# Reading an antibody interface, mutation by mutation

Our target is a 4'-phosphopantetheinyl transferase superfamily protein from Mycoplasmatota. The site we are looking at is built mostly from helices and loops, with a lysine-rich stretch beside a group of aromatic and aliphatic side chains.

Here is the target: MIGIDITKIKRFRNLKAKVIEKILHLEEFEEFQKLQKKDKPQFLATRWALKEAIFKCDNKFINFKKVRINKDPSGRYIFENFNLSTSNDCGLVVAVAEK

And here is our starting binder, an antibody Fv: VH: EVQLVESGGGLVQPGGSLRLSCAASGFTFSDFEMNWVRQAPGKGLEWVGEISPKKDGGTTHYAESVKGRFTISRDDSKNSLYLQMNSLKTEDTAVYYCARGVTPTYDSSESDKKEGPWGQGTTVTVSS VL: DIVMTQTPLSLSVTPGQPASISCKSSQSPSEFVRLLKVNWVLQKPGQSPQRLIYETSNRSSGVPDRFSGSGSGTDFTLKISRVEAEDVGVYYCMQDLFNPTFGQGTKLEIK

This is the structural model for those sequences.
């Protein structure tokens, strides 16, 4: 099963805190708060796209707040037994999830 | 007991200015998002704007109908919310309510339980 | 901004009978609309608004269990299982995922 999502980074500029809290797991939100302002929109866009791709792959992950995505030491995204990948260019983020 | 008391309403000519105040008590004011909502005579509710806690940036957002003319501020030391209204129009005639919003905490279900109440309102009349 | 559309705008109900109010959000180009939840607010005659339901289905403290909310996506419903005289007033749905917007209101009267 494969899920894919694409989104525009600019959509994540100036989001209200209440929106961000619905997208990010608590530990992701703590990481997000430590980022420089310029890096916050891409972080949100990437996490959104990953969680959308995961959801399209397995619909039980509809509550994005409960999905905690980590990175391994190489910088690869990790969630459960999913294979995850992202790319960004031209203000867009693409995410793929496979299980 | 949570209380919100608005004041500062009155009669003003078009183009004039008013400053509304909202005195808060019975809760930790600095933890909460605060809102202004208005209701024109015989009409429904219209959100005017919001301000987040200072610890979360003190960020304001406004309805398009008031953007550029109204400014929301807060003074946590006085448990007070303010609405500075400039360049008033007859369309701004309404009862203005302050309302306690949510705390921007990660456990939003607990924060949402504490949303509200609304104050009694203060009347602003803009007419020539 | 998201437009919230309520139906009906007026409702006349015999005491003890059920009532149902629909609230529909505009389709926004924003992907975030799937996170949308609504609050329900009642303004009784001569009173300030008071919240009944938050996050689509949760009753605020002190709200009788004859009030229930449901819905997802763009379609939301408030139900009153048995209308009582004290339930008269204007009911508003509102969303606060984006800049808050209210529906037009539904006036509930006793027949």
């Amino acid at each position: 099963m494969i899920g894919i999502d694409i989104t525009k980074i600019k959509r994540f500029r100036n989001l209200k805190a209440k929106v961000i809290e619905k997208i990010l797991h608590l530990e992701e939100f703590e990481e997000f708060q430590k980022l420089q302002k310029k890096d916050k929109p891409q972080f949100l866009a990437t996490r959104w796209a990953l969680k959308e791709a995961i959801f399209k792959c397995d619909n039980k992950f509809i509550n994005f707040k409960k999905v905690r995505i980590n990175k391994d030491p190489s910088g690869r995204y990790i969630f459960e037994n999913f294979n995850l990948s992202t790319s960004n260019d031209c203000g867009l983020v693409v995410a793929v999830a496979e299980k | 007991e949570v209380q919100l008391v608005e004041s500062g309403g009155g009669l003003v000519q078009p183009g004039g200015s008013l400053r509304l105040s909202c005195a808060a008590s019975g809760f930790t004011f600095s933890d909460f998002e605060m809102n202004w909502v208005r209701q024109a005579p015989g009409k429904g509710l219209e959100w005017v704007g919001e301000i987040s806690p200072k610890k979360d940036g003190g960020t304001t957002h406004y309805a398009e109908s008031v953007k550029g003319r109204f400014t929301i501020s807060r003074d946590d030391s006085k448990n007070s919310l303010y609405l500075q209204m400039n360049s008033l129009k007859t369309e701004d005639t309404a009862v203005y309510y302050c309302a306690r919003g949510v705390t921007p905490t990660y456990d939003s279900s607990e924060s949402d339980k504490k949303e509200g109440p609304w104050g009694q309102g203060t009347t602003v009349t803009v007419s020539s | 901004d998201i437009v919230m559309t309520q139906t009906p705008l007026s409702l006349s109900v015999t005491p003890g009978q059920p009532a149902s109010i629909s609230c529909k959000s505009s389709q926004s180009p924003s992907e975030f609309v799937r996170l949308l939840k609504v609050n329900w607010v009642l303004q009784k005659p001569g009173q300030s608004p008071q919240r009944l339901i938050y996050e689509t289905s949760n009753r605020s403290s002190g709200v009788p269990d004859r009030f229930s909310g449901s819905g997802s996506g763009t379609d939301f419903t408030l139900k009153i299982s048995r209308v009582e005289a004290e339930d008269v007033g204007v009911y508003y749905c509102m969303q606060d995922l984006f800049n808050p917007t209210f529906g037009q209101g539904t006036k509930l009267e006793i027949k």

Binder residues carry HC or LC for the heavy or light chain, and residues without a prefix belong to the target. Numbering is sequential along each chain and follows no antibody scheme. Every structure and outcome here is a computed prediction, with no laboratory measurement behind it.

## LC E31L+L97I

We begin with a pair. LC E31, in CDR-L1, forms a salt bridge with target R11 and hydrogen bonds with T7 and W48. LC L97, in CDR-L3, rests against V19 and K22.

Together, the mutations are predicted to make the binder inferior to the start, which we keep. No reliable pose emerges. Leucine cannot reproduce glutamate's polar interactions, a plausible cause, but we cannot separate the two mutations.

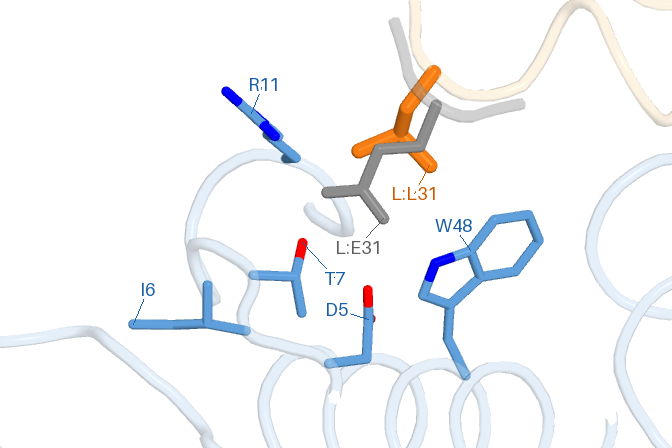
LC E31L near target T7, R11 and W48, with the old side chain gray, the new one orange and target residues blue. Each close-up shows one of several predicted models, with close polar atoms joined by dashes; the text counts only contacts that most of the models share.

## LC P29G

LC P29, in CDR-L1, has no lasting contact with the target. With glycine there, predicted binding is tighter, and we carry the mutation forward.

Glycine makes no steady contact either, but LC E31 now packs against R11, while LC F32 loses I23. Perhaps a freer backbone lets the loop settle differently.

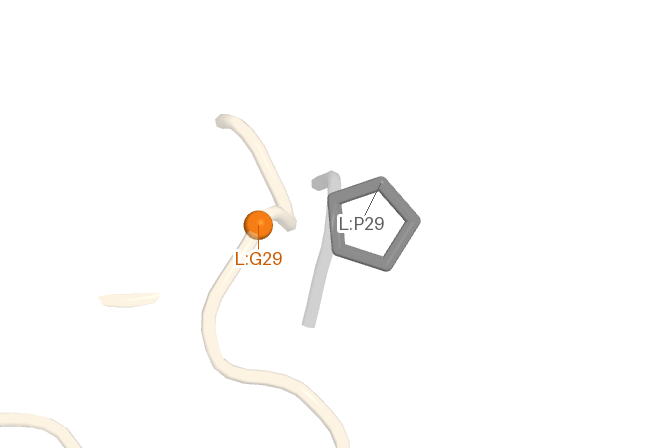
LC P29G, with no target residue near enough to be drawn.

## HC Y106N

HC Y106, in CDR-H3, lies across E21, H25, L26, F29 and K65 and hydrogen-bonds to the L24 backbone. Carrying asparagine instead, the candidate is expected to bind about like the best design so far, so tyrosine stays.

Asparagine only grazes E21. Apparently a residue can touch a broad surface yet contribute little.

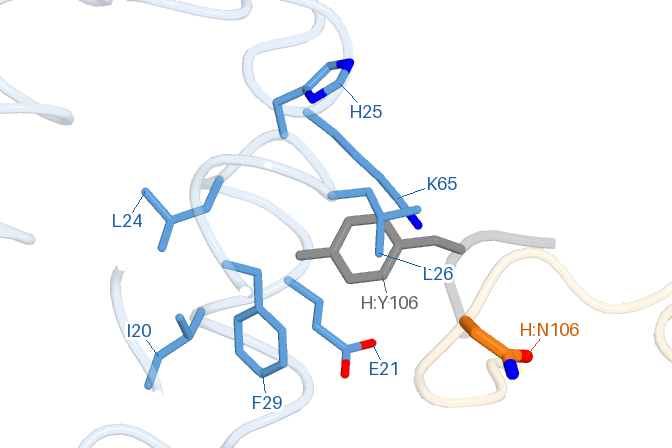
HC Y106N beside target E21, L24, H25, L26, F29 and K65.

## LC F32I

LC F32, in CDR-L1, nestles among hydrophobic F12, L15 and W48. When we introduce isoleucine, modelled binding declines, and we keep phenylalanine.

This candidate cannot be placed with confidence. Isoleucine is also hydrophobic, so the patch may need the reach and flat shape of the ring.

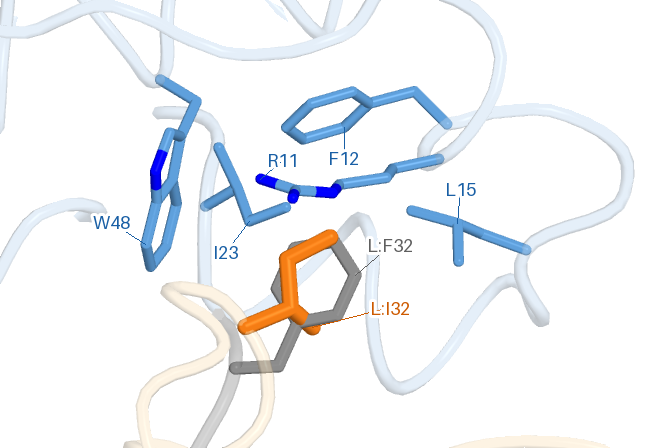
LC F32I among target F12, L15, I23 and W48.

## LC R34P

In the same loop, LC R34 forms a salt bridge with E52 and lies against W48, F55 and F64. Proline makes the predicted binding far inferior to that of the best design so far, so arginine stays.

We have no trustworthy pose to inspect. Proline removes both the charge and the long side chain, and it may also distort the loop.

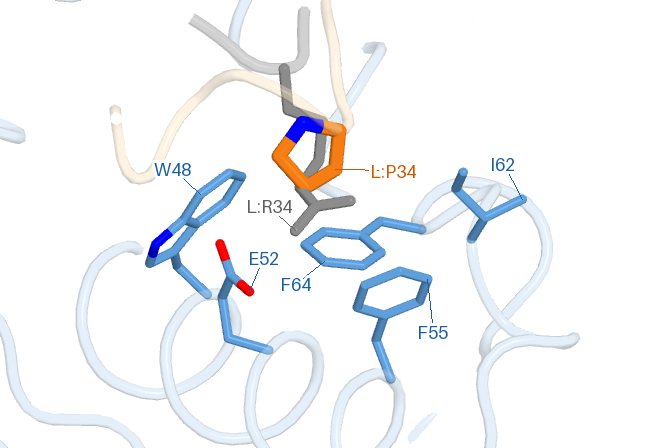
LC R34P with target W48, E52, F55, I62 and F64.

## HC Y106V

We return to HC Y106, spread over E21, H25, L26, F29 and K65, and try valine. The prediction puts this candidate on par with the best design so far, which stands.

Valine reaches only E21 and L26. Since both a polar and a hydrophobic replacement are tolerated, the ring seems dispensable.

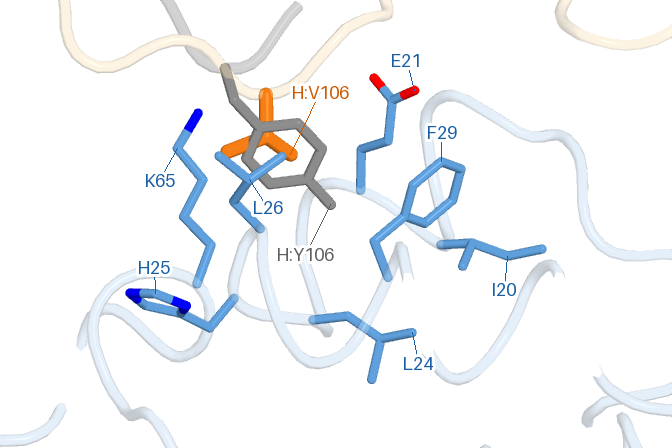
HC Y106V beside target E21, L24, H25, L26, F29 and K65.

## HC P104A

HC P104, also in CDR-H3, just brushes E21. Carrying alanine, the binder is predicted to bind much as before, and we retain proline.

Alanine brushes E21 too, so there seems to be little at stake in this exchange.

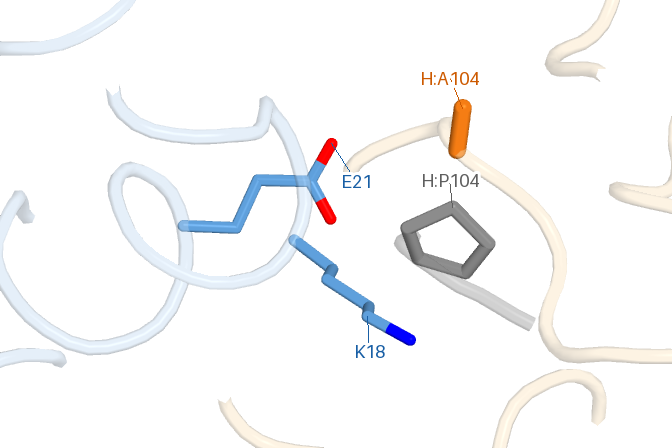
HC P104A near target K18 and E21.

## HC E33Y

HC E33, in CDR-H1, forms a salt bridge with K18. When tyrosine takes its place, computed binding improves, and this becomes the best design so far.

Tyrosine lies against K18 and hydrogen-bonds to the A17 backbone. HC V102 also gains packing with K18, and HC P104 with A17. Remember that lysine has a long hydrocarbon stem: covering it, with a hydrogen bond alongside, may be worth more than the salt bridge.

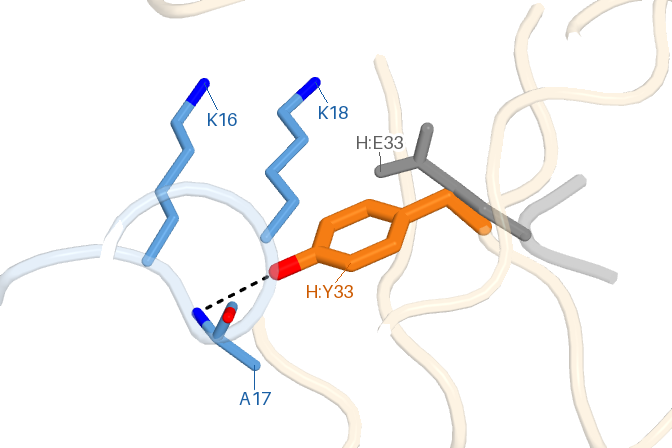
HC E33Y beside target K16, A17 and K18.

## LC L97E+F98W

In CDR-L3, LC L97 sits against V19 and K22, while LC F98 skims K16 and K18. This pair of mutations is predicted to make the binder far inferior, and we keep neither.

No dependable pose results. A charge beside hydrophobic V19 could be costly, and so could tryptophan's bulk, but this candidate cannot tell us which matters.

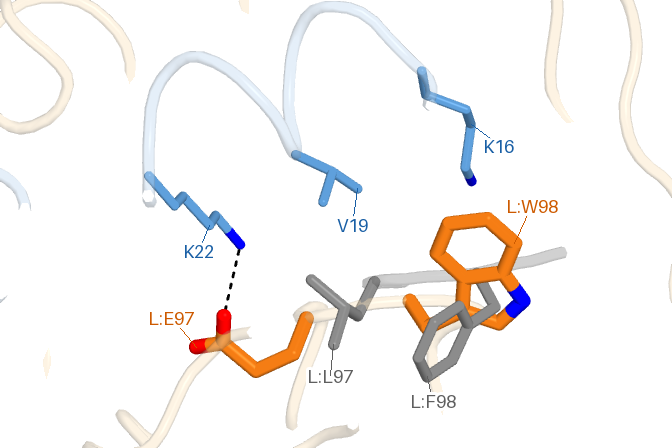
LC L97E+F98W with target K16, V19 and K22.

## HC T103S+D107G

Neither HC T103 nor HC D107, both in CDR-H3, touches the target consistently. With serine and glycine in their places, predicted binding is tighter, and both go forward.

The new residues make no steady contact either, and HC Y106 loses K65, so the contacts do not explain the gain. Altered loop flexibility is a possibility, and neither mutation can take the credit alone.

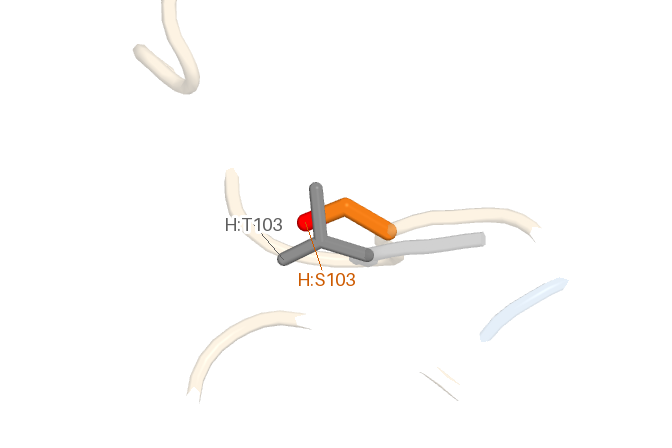
HC T103S, with no target residue close enough to appear.

## LC P100E

LC P100, in CDR-L3, makes only glancing contact with K18. Carrying glutamate, the candidate is expected to bind far worse than the best design so far, so proline stays.

Glutamate finds no stable partner on the target. Meanwhile HC Y106 loses its packing with L24, and LC R34 with W48. Proline may be holding the loop in a shape that supports the wider interface.

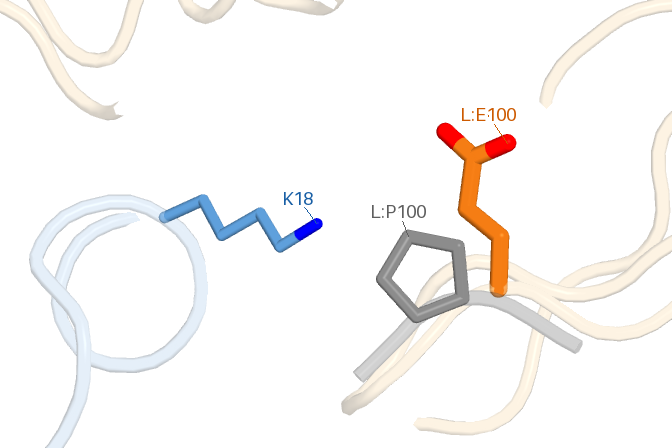
LC P100E near target K18.

## LC F32Y

Back at LC F32, against F12, L15 and W48, we now add a hydroxyl. When tyrosine is introduced, modelled binding declines sharply, and we set it aside.

Tyrosine keeps F12 and W48 and hydrogen-bonds to the R11 backbone, but loses L15. LC R34 trades W48 for I62, and HC Y106 loses packing with L24. Taken with isoleucine, this suggests a patch closely fitted to an unsubstituted ring.

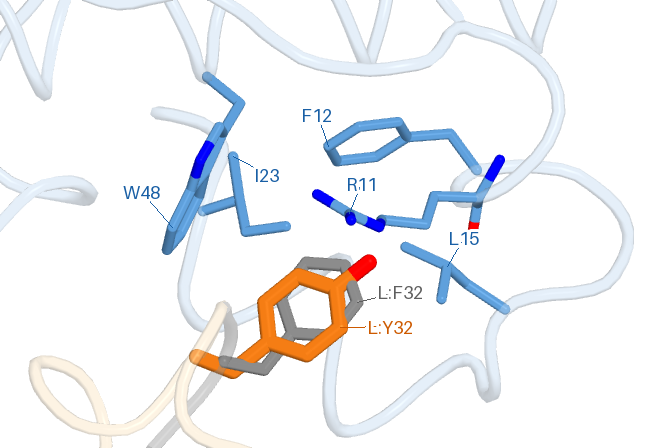
LC F32Y among target R11, F12, L15, I23 and W48.

## HC P104N

In the best design so far, HC P104 rests against A17 and K18. Asparagine makes the predicted binding inferior, so proline remains.

Asparagine merely grazes E21, HC Y33 loses its hydrogen bond to A17, and HC D56 comes close to the like-charged E21. A polar side chain may unsettle this packing. Alanine was tolerated, but it is nonpolar and was tried before these contacts formed.

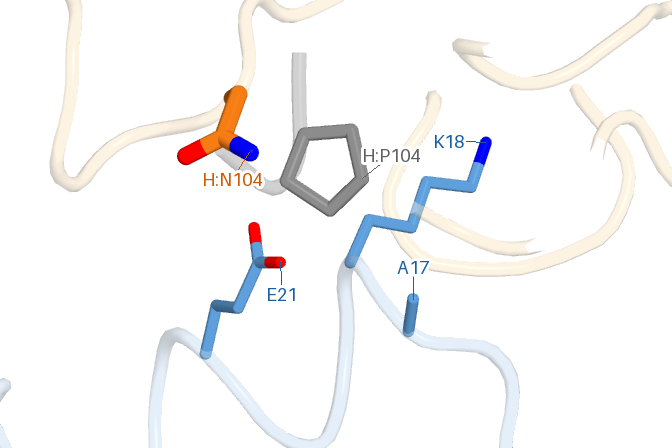
HC P104N near target A17, K18 and E21.

## HC E50D

HC E50, in CDR-H2, forms salt bridges with K16 and K18. Aspartate has the same charge on a chain one carbon shorter. Predicted binding is far looser, and we keep glutamate.

Aspartate holds K16 but misses K18, while HC Y106 loses packing with L24, and LC R34 with W48. Reach appears to matter along with charge.

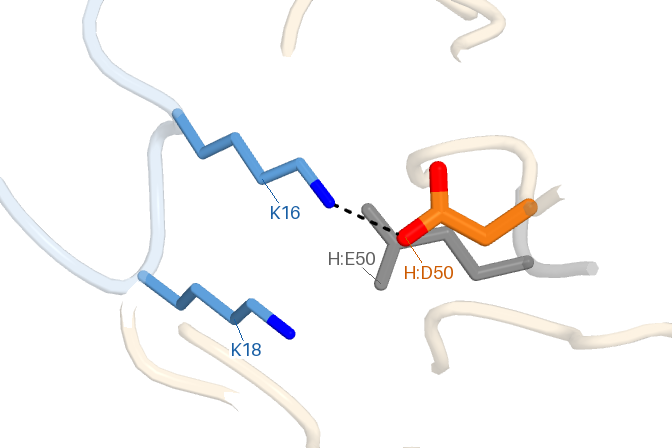
HC E50D with target K16 and K18.

## HC Y33F

HC Y33 covers K18 and hydrogen-bonds to the A17 backbone. Carrying phenylalanine, which lacks the hydroxyl, the binder is predicted to bind worse, so tyrosine stays.

The ring still meets K18, but the hydrogen bond is gone. Salt bridges appear from HC K113 to E21 and from LC D96 to K18, while HC K114 approaches the like-charged K22. The hydroxyl probably supplies part of tyrosine's advantage.

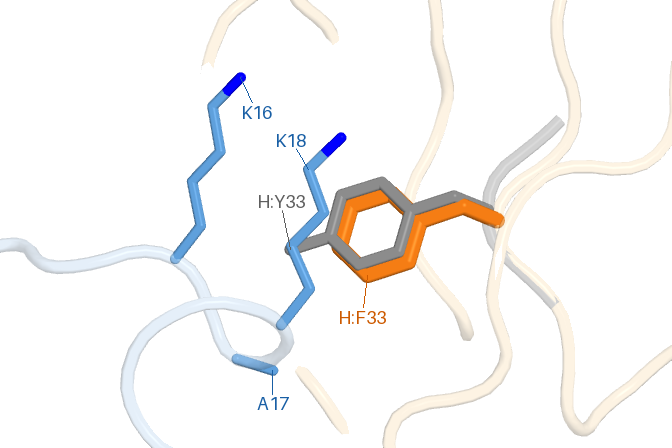
HC Y33F beside target K16, A17 and K18.

## LC L35F

LC L35, in CDR-L1, lies against K22 and W48. When phenylalanine is introduced, computed binding declines, and we retain leucine.

The ring keeps those partners and adds I23. LC F32 gains V19 and HC Y106 regains K65, but LC R34 loses F55. The added contacts do not explain the decline, though extra bulk may displace neighbors.

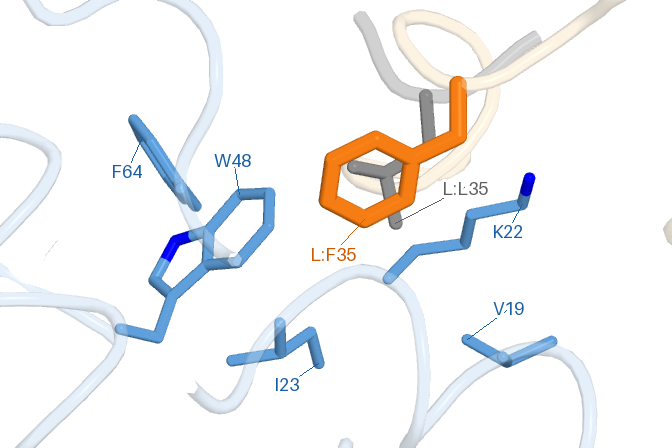
LC L35F with target V19, K22, I23, W48 and F64.

## LC P29G with HC E33Y+T103S+D107G

These mutations give our best design overall, which has a confidently modelled interface and is predicted to bind far better than the start.

Here is its sequence: VH: EVQLVESGGGLVQPGGSLRLSCAASGFTFSDFYMNWVRQAPGKGLEWVGEISPKKDGGTTHYAESVKGRFTISRDDSKNSLYLQMNSLKTEDTAVYYCARGVSPTYGSSESDKKEGPWGQGTTVTVSS VL: DIVMTQTPLSLSVTPGQPASISCKSSQSGSEFVRLLKVNWVLQKPGQSPQRLIYETSNRSSGVPDRFSGSGSGTDFTLKISRVEAEDVGVYYCMQDLFNPTFGQGTKLEIK

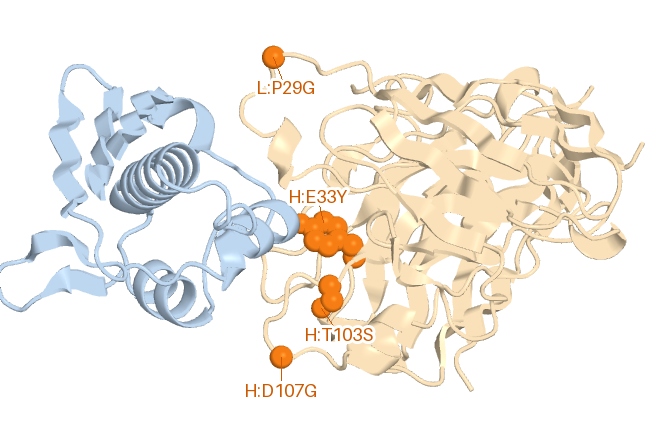
The whole final complex, with the target pale blue, the binder pale orange and side chains that differ from the start as orange spheres.

So what does this target want? Around K16, A17 and K18, the predictions favor glutamate at HC 50, long enough to reach both lysines, and tyrosine at HC 33, offering a ring and a hydroxyl. Around W48, they favor phenylalanine at LC 32, arginine at LC 34 to pair with E52, and leucine over a bulkier ring at LC 35. They also support keeping LC E31 and LC L97, although these were changed only in pairs.

Within the loops, the predictions favor glycine at LC 29, proline at LC 100, the HC T103S+D107G pair, and a compact nonpolar residue at HC 104. HC 106 tolerates smaller side chains despite its broad footprint. What they advise against is shortening the acid at HC 50, altering the ring at LC 32, putting proline at LC 34, or adding glutamate to CDR-L3 simply because the target's lysines are nearby.